# Side-chain replacements in a nanobody against F-box only protein 3

The target is the ApaG domain of human F-box only protein 3.

Target sequence: VATTGDITVSVSTSFLPELSSVHPPHYFFTYRIRIEMSKDALPEKACQLDSRYWRITNAKGDVEEVQGPGVVGEFPIISPGRVYEYTSCTTFSTTSGYMEGYYTFHFLYFKDKIFNVAIPRFHMACPTFRV

Starting nanobody, numbered sequentially along the chain: QVQLVESGGGLVQPGGSLRLSCAASGFDDEGERPELMGWFRQAPGQGLEAVAAIEDDGSKTYYADSVKGRFTISRDNSKNTLYLQMNSLRAEDTAVYYCAAIVRAPGSTNNFEAYWGQGTLVTVSS

A model of the two together, with the target as the first chain:
């Protein structure tokens, strides 16, 4: 969980054994992102997501960076009391890894005002090494 | 804009059959075809469960152990449609079924964008 100004980002993760394999090593995870603005925020704090940046690191230290417009083809507007959630996925060639990054927003009523909202580092690990 | 629209859900008695369809549209880049498409389900009070998945070329399918032998996933690439044939339905198959398309993020090896439908309710009850 991380809060930037009036926006809070929360992450939950899940391992999908049905889509994973050991030979070759291919470990499939979903992550659910929750982006919400405090209901107590002023109406002029309403903003729109423009882009995301990810830094993705596996257990061997291999790093991949992803930059792109929106999230899952959308550019959500976040306003006081609103919650936006989406689920996406990532894979690792190792049994664990983590992701971190930020979203870039602009204020809806002050479109020249751009800011980043941190995505907290979150870890994903395969439980298959323990029954 | 990517859209996935499920249909075919409904009320059915145990032992019955249903066929779910998922119409996909809005893939606008030659390199953005789904690597994988699949069906997921969520029963009340439960987490999301992967039910079945099929690779883009149809060469490999995946099934949860709980549905093997009863459910069949298929796709018709000429219609951009994914199907799930559900036979021998049981009460525990009651859930909202979601179609998903898994598209590799541009320039990424490990990251994907998952597109989800709104879900179709399947109720198995006598």
């Amino acid at each position: 969980v991380a809060t930037t100004g009036d926006i809070t980002v929360s992450v939950s993760t899940s391992f999908l054994p049905e889509l994973s394999s050991v030979h070759p090593p291919h470990y499939f995870f979903t992550y659910r992102i929750r982006i919400e603005m405090s209901k107590d925020a002023l109406p002029e704090k309403a903003c729109q997501l423009d882009s995301r940046y990810w830094r993705i690191t596996n257990a061997k230290g291999d790093v991949e960076e992803v930059q792109g417009p929106g999230v899952v083809g959308e550019f959500p507007i976040i306003s006081p009391g609103r919650v936006y959630e989406y689920t996406s996925c990532t894979t690792f060639s190792t049994t664990s890894g983590y992701m971190e990054g930020y979203y870039t927003f602009h204020f809806l009523y002050f479109k020249d005002k751009i800011f980043n909202v941190a995505i907290p580092r979150f870890h994903m690990a395969c439980p298959t090494f323990r029954v | 804009q990517v859209q996935l629209v499920e249909s075919g859900g409904g009320l059915v008695q145990p032992g019955g059959s249903l066929r779910l369809s998922c119409a996909a549209s809005g893939f606008d880049d030659e390199g953005e075809r789904p690597e994988l498409m699949g069906w997921f389900r969520q029963a009340p009070g439960q987490g999301l469960e992967a039910v079945a998945a099929i690779e883009d070329d149809g060469s490999k399918t995946y099934y949860a152990d709980s549905v093997k032998g009863r459910f069949t996933i298929s796709r018709d690439n000429s219609k951009n449609t994914l199907y799930l044939q559900m036979n021998s339905l049981r009460a525990e198959d009651t859930a909202v079924y979601y179609c998903a398309a898994i598209v590799r993020a541009p320039g990424s090896t490990n990251n994907f964008e998952a597109y989800w439908g709104q879900g179709t309710l399947v109720t198995v009850s006598s």

All structures and binding outcomes here come from computational prediction, not from measurement.

1. True or false: relative to the starting design, E113→D is predicted to favor binding. True, slightly. In the binder's CDR3, either acid forms a salt bridge with target R52 and rests against target V72, while binder N110 loses its nonpolar contact with target T91 after the change. Aspartate is a carbon shorter and may hold the same charge pair with less flexibility to give up. This variant becomes the parent, the best design so far and the basis of the next step.

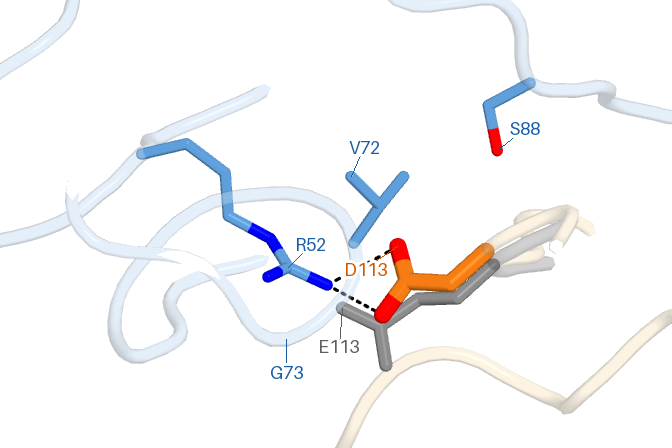
E113→D is shown with the old side chain in gray, the new one in orange, and target R52, V72, G73 and S88 in blue. Dashes in these pictures mark polar contacts in a single prediction; some don't hold up in repeat predictions, and the text doesn't count them.

2. Is Y62→H expected to enhance affinity, reduce it or be neutral? It is about neutral. Tyrosine at this CDR2 position lies against target L19, and histidine does too, so either ring seems able to cover that leucine. Binder A64 gains contact with target E18, and binder N110 with target T91, without a clear benefit. The parent keeps Y62.

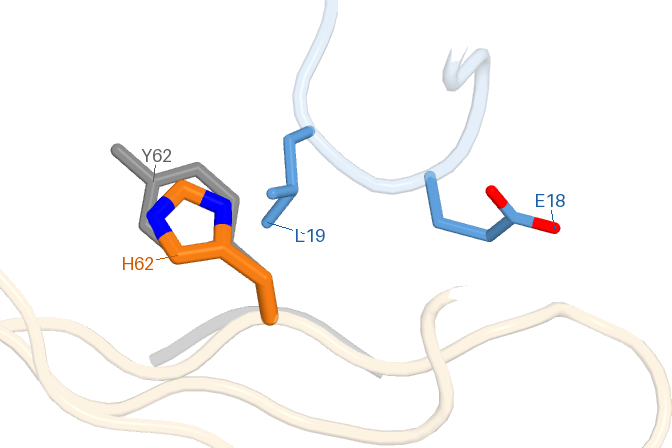
Y62→H is shown beside target E18 and L19.

3. After N110→G/N111→L, does the modelled binder hold the target more or less avidly? Less avidly, it seems. In CDR3, glycine preserves the main-chain hydrogen bonds of N110 but has no side chain to bond with target E64 and T91. Leucine trades the hydrogen bonds from N111 to target Y31 and the target C89 backbone for broader nonpolar contact, adding target W54 and V66 to I56. Losing the N110 side chain and loosening the loop could explain the decline, but this step cannot separate the replacements. The parent is unchanged.

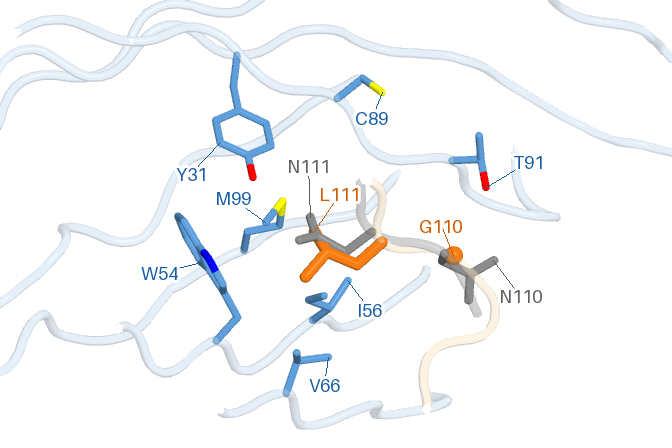
N110→G/N111→L is shown among target Y31, W54, I56, V66, C89 and T91.

4. Could you say whether F112→R weakens or strengthens the predicted grip on the target? It weakens it. Arginine retains this CDR3 residue's main-chain hydrogen bonds to target S88 and C89 and still leans on C89. Among other shifts, the backbone of binder N110 loses its bond to target T90. The contacts at position 112 do not explain the result, though a flexible, charged chain plausibly suits this uncharged stretch of strand less well than an aromatic ring. F112 stays.

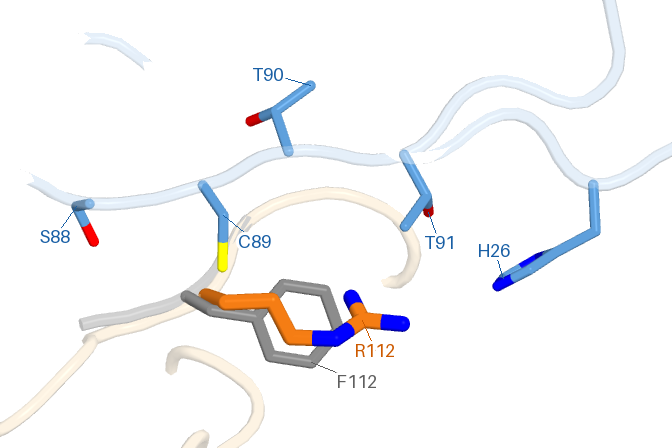
F112→R is shown with target H26, S88, C89, T90 and T91.

5. Which word fits the computed effect of A105→V/N111→L: beneficial, detrimental or neutral? Beneficial, by a small margin. CDR3 position 105 only grazes target R52 and V66, whether alanine or valine. L111 gives up the asparagine's hydrogen bonds and settles among target Y31, W54, I56 and V66, an aromatic and aliphatic patch that should suit leucine. Binder N110 loses a hydrogen bond to target T91 but gains nonpolar contact with it and with target I56. The contrast with step 3 casts suspicion on G110, although position 105 also differs. Both replacements enter the parent.

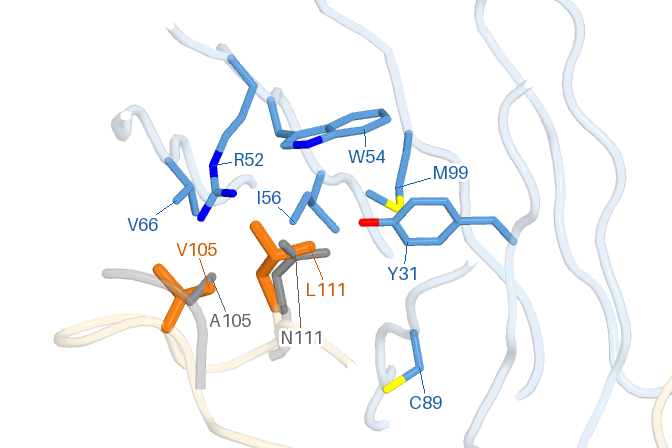
A105→V/N111→L is shown with target Y31, R52, W54, I56 and V66.

6. Does the V105→P/N110→Y variant gain or lose predicted affinity? It loses a great deal. Proline gives up the faint contact that V105 has with target R52 and V66. Tyrosine lies across target I56, N58 and E64 and bonds to N58, but lacks the asparagine's side-chain bond to target E64 and its close fit against target T91. The backbone pairing of binder F112 with target C89 also disappears. A bulky ring, a restrictive proline or both may distort CDR3 along this strand. Neither is kept.

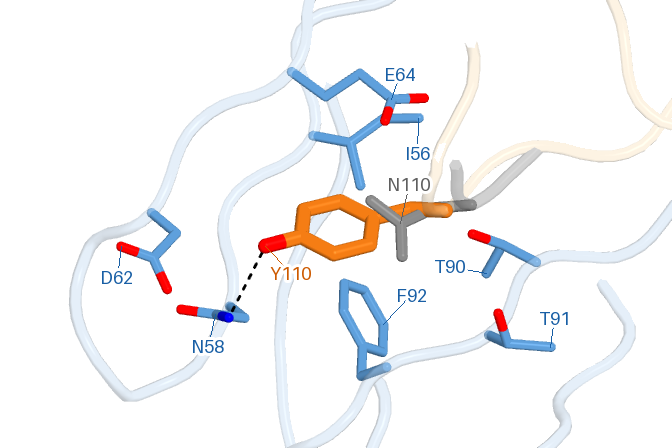
N110→Y is shown with target I56, N58, E64, T90 and T91.

7. True or false: relative to the parent, T109→K is expected to favor binding. False; predicted binding is about the same. This CDR3 residue hydrogen-bonds to target E64 through its backbone, which lysine does just as threonine does. The new positive charge forms no salt bridge with that glutamate, so the side chain appears to matter little. The parent stays as it is.

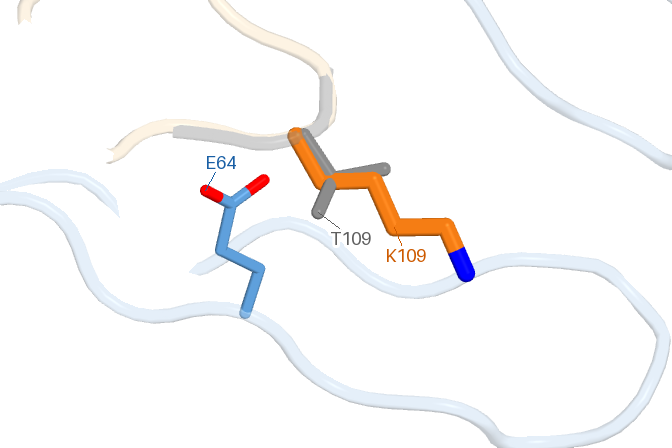
T109→K is shown next to target E64.

8. How would you categorise I102→L/T109→K: affinity-enhancing, affinity-reducing or affinity-neutral? Slightly affinity-enhancing, in the prediction. Leucine at CDR3 position 102 touches target C89 as isoleucine does, and K109 keeps the backbone bond to target E64. The main chain of binder N110 gains a hydrogen bond to target T91. Since T109→K alone is neutral on the same parent, the gain probably comes from L102, alone or in combination, and its different branching may fit the cysteine better. Both are carried forward.

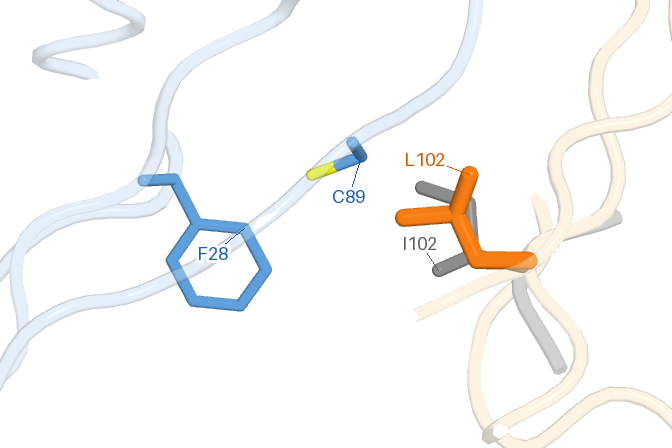
I102→L is shown with target F28 and C89.

9. After L111→N, is the binder predicted to bind more or less avidly? A little less avidly. Asparagine recovers its hydrogen bonds to target Y31 and the target C89 backbone and still touches target I56, but loses the leucine's nonpolar contacts with target Y31, W54 and V66. This step isolates position 111 and suggests that covering the hydrophobic patch is worth somewhat more than those bonds, perhaps because an amide must shed water to make them. The parent keeps L111.

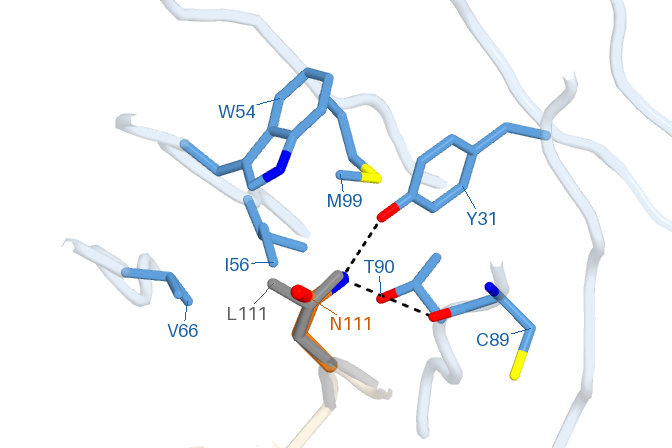
L111→N is shown among target Y31, W54, I56, V66 and C89.

10. Would you expect A53→W/A114→K to weaken or strengthen the binder's grip? It greatly weakens the modelled grip. In CDR2, tryptophan presses against target L19, which A53 hardly reaches, but binder Y62 loses that leucine and binder F40 loses target L16. In CDR3, lysine keeps the backbone bond to target S88 but not the alanine's snug contact with it. Either larger side chain could be crowding a close-fitting surface, and their effects cannot be told apart. Both alanines stay.

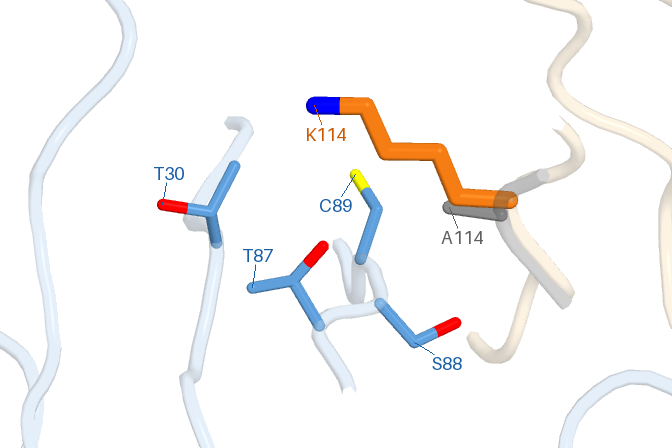
A114→K is shown with target T30, T87, S88 and C89.

11. Is S108→M/A114→H computed to be beneficial, detrimental or neutral? Strongly detrimental. In the parent's CDR3, S108 hydrogen-bonds to target E64 and A114 sits against target S88. The variant cannot be placed reliably on the target, so its contacts offer no explanation. On chemical grounds, methionine cannot replace the serine hydroxyl, and histidine may be too large for the alanine's place. The parent is retained.

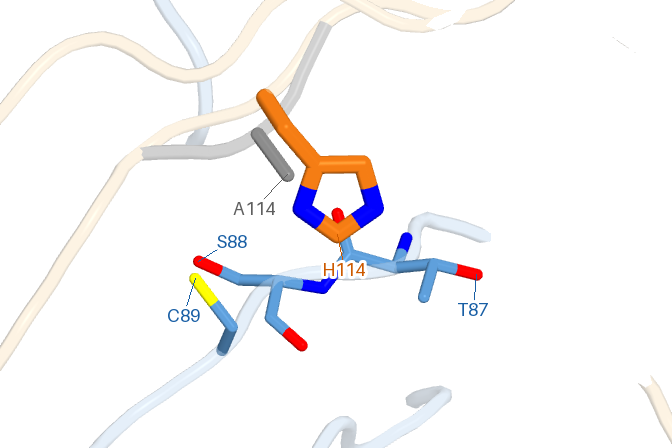
A114→H is shown with target T87, S88 and C89.

12. Can you tell whether the D113→V/A114→N variant gains or loses affinity? It is predicted to lose affinity. Valine still touches target V72 but cannot form the salt bridge with target R52. Asparagine keeps the alanine's contacts with target S88 and also reaches target C89, bonding to its backbone. Elsewhere, binder L36 parts from target L19, and binder Y115 from target V72. The missing charge pair is a plausible cause, but so is added bulk at 114, which steps 10 and 11 share. Neither replacement is kept.

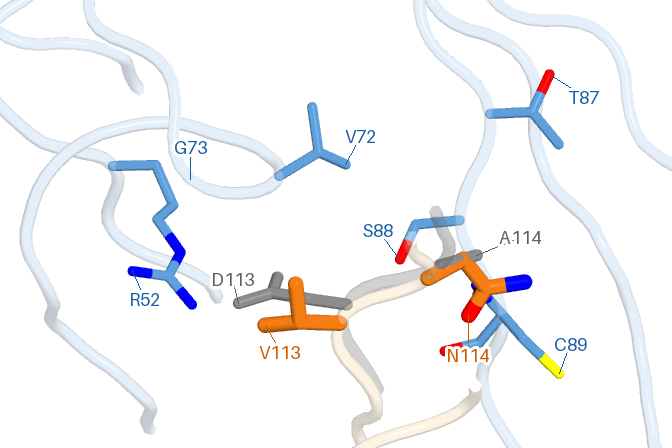
D113→V/A114→N is shown with target R52, V72, S88 and C89.

13. True or false: relative to the parent, E32→L would favor predicted binding. True, slightly. Neither glutamate nor leucine at this CDR1 position makes a lasting contact with the target, so the contacts do not explain the gain. An indirect effect on loop shape or overall charge is possible. L32 joins the parent.

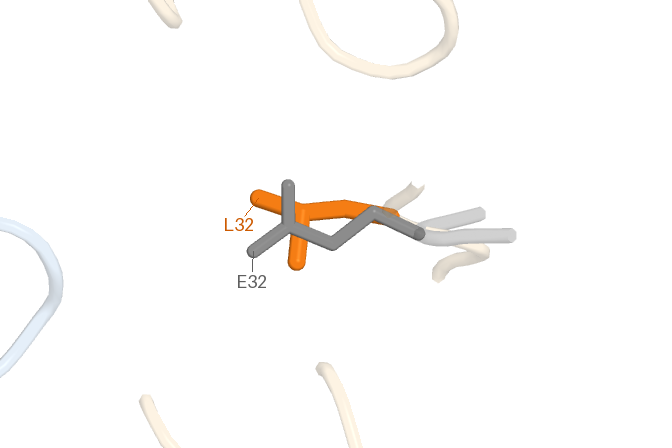
E32→L is shown with no target residue near enough to draw.

14. In the prediction, is S108→R affinity-enhancing, affinity-reducing or affinity-neutral? Affinity-reducing. Arginine stretches over target E64 and V66 and bonds to the backbone of target E65, but the serine's hydrogen bond to target E64 is gone. Binder N110 also loses a backbone bond to target T91, and binder L111 loses touch with target W54. The long side chain may make its own contacts at the expense of its CDR3 neighbors, even though its charge complements the nearby acids. S108 stays.

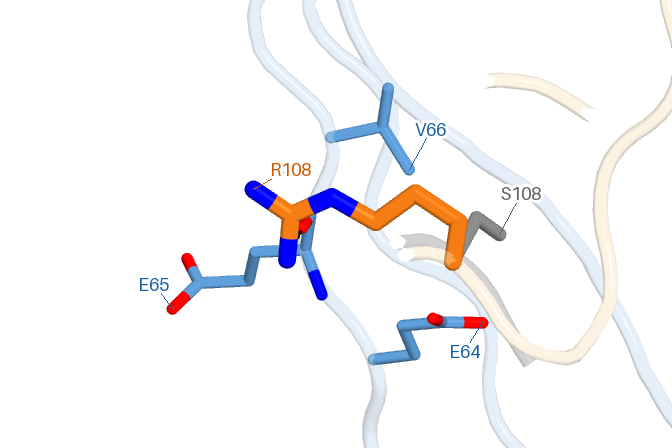
S108→R is shown with target E64, E65 and V66.

15. After E30→P/E55→K, does the binder engage the target more or less avidly? Apparently neither; computed binding looks unchanged. Position 30 in CDR1 and position 55 in CDR2 have no persistent contact with the target before or after. That probably explains why removing one charge and reversing another has so little effect. The parent keeps both glutamates.

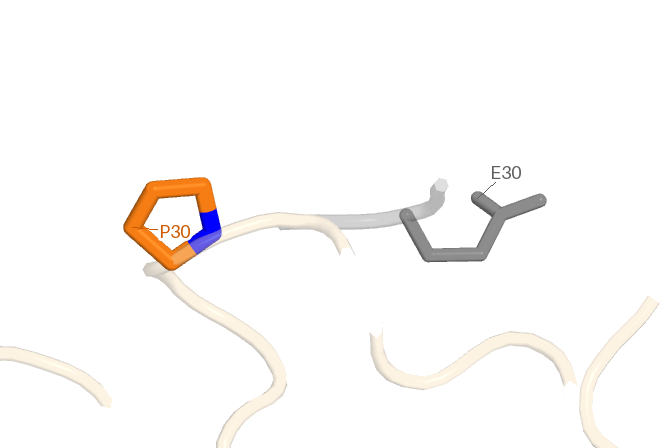
E30→P is shown with the old binder laid onto the new pose and no target residue close enough to draw.

16. Could you advise whether E30→P alone weakens or strengthens the grip? Neither; the predicted grip is essentially unchanged. Proline, like glutamate, finds no stable partner on the target from this part of CDR1. It is therefore unlikely that step 15 hides large opposing effects of its two replacements. The parent keeps E30.

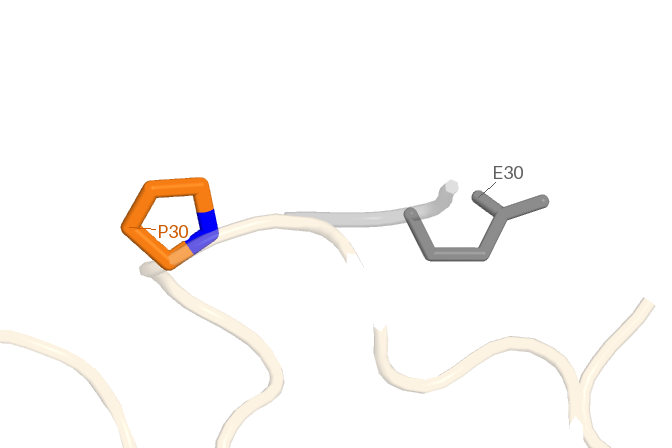
E30→P alone is shown with the old binder overlaid on the new pose and no target residue within drawing range.

The best design overall is the parent made in step 13, which carries E32→L/I102→L/A105→V/T109→K/N111→L/E113→D. Each accepted step is a slight gain, yet together they give far better predicted binding than the start, with a confidently modelled interface.

Final sequence: QVQLVESGGGLVQPGGSLRLSCAASGFDDEGLRPELMGWFRQAPGQGLEAVAAIEDDGSKTYYADSVKGRFTISRDNSKNTLYLQMNSLRAEDTAVYYCAALVRVPGSKNLFDAYWGQGTLVTVSS

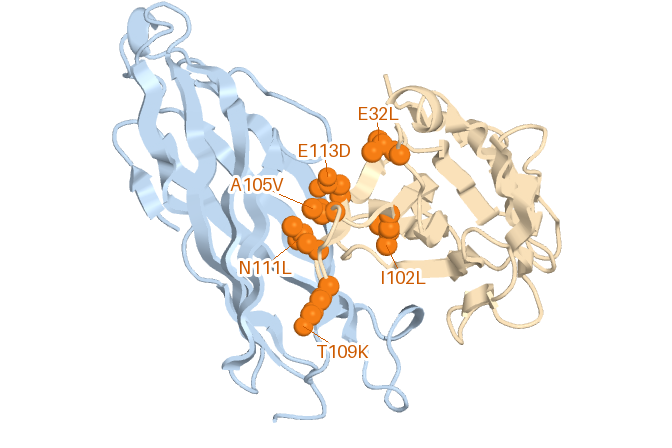
The whole final complex is shown with the target in pale blue, the binder in pale orange and the side chains that differ from the start as orange spheres.

The predictions favor a binder whose CDR3 runs closely along the target strand from T87 to T91, with the backbones of binder N110 and F112 paired to target T91 and C89. Within that loop they favor compact polar side chains, S108 and N110, for hydrogen bonds to target E64, and leucine at 111 for the patch of target Y31, W54, I56 and V66. They prefer phenylalanine to arginine at 112, and an acid at 113 facing target R52, with aspartate slightly ahead of glutamate. Alanine appears to suit 114, against target S88, and leucine probably has a small edge at 102, against target C89. The case for N110, A114 and the charge at 113 rests on paired replacements and is less certain.

Around this core, binder L36 and Y62 cover target L19, binder F40 meets target L16, and binder Y115 and W116 rest on target V72 and T87, respectively. Histidine serves about as well at binder position 62, and the replacements tried at 30, 55 and 109 make little predicted difference. The predictions argue against arginine at 108 or 112 and, more tentatively, against glycine or tyrosine at 110, proline at 105, valine at 113 and extra bulk at 53 or 114. On this target, they favor preserving the close fit of CDR3 over adding contacts that disturb it.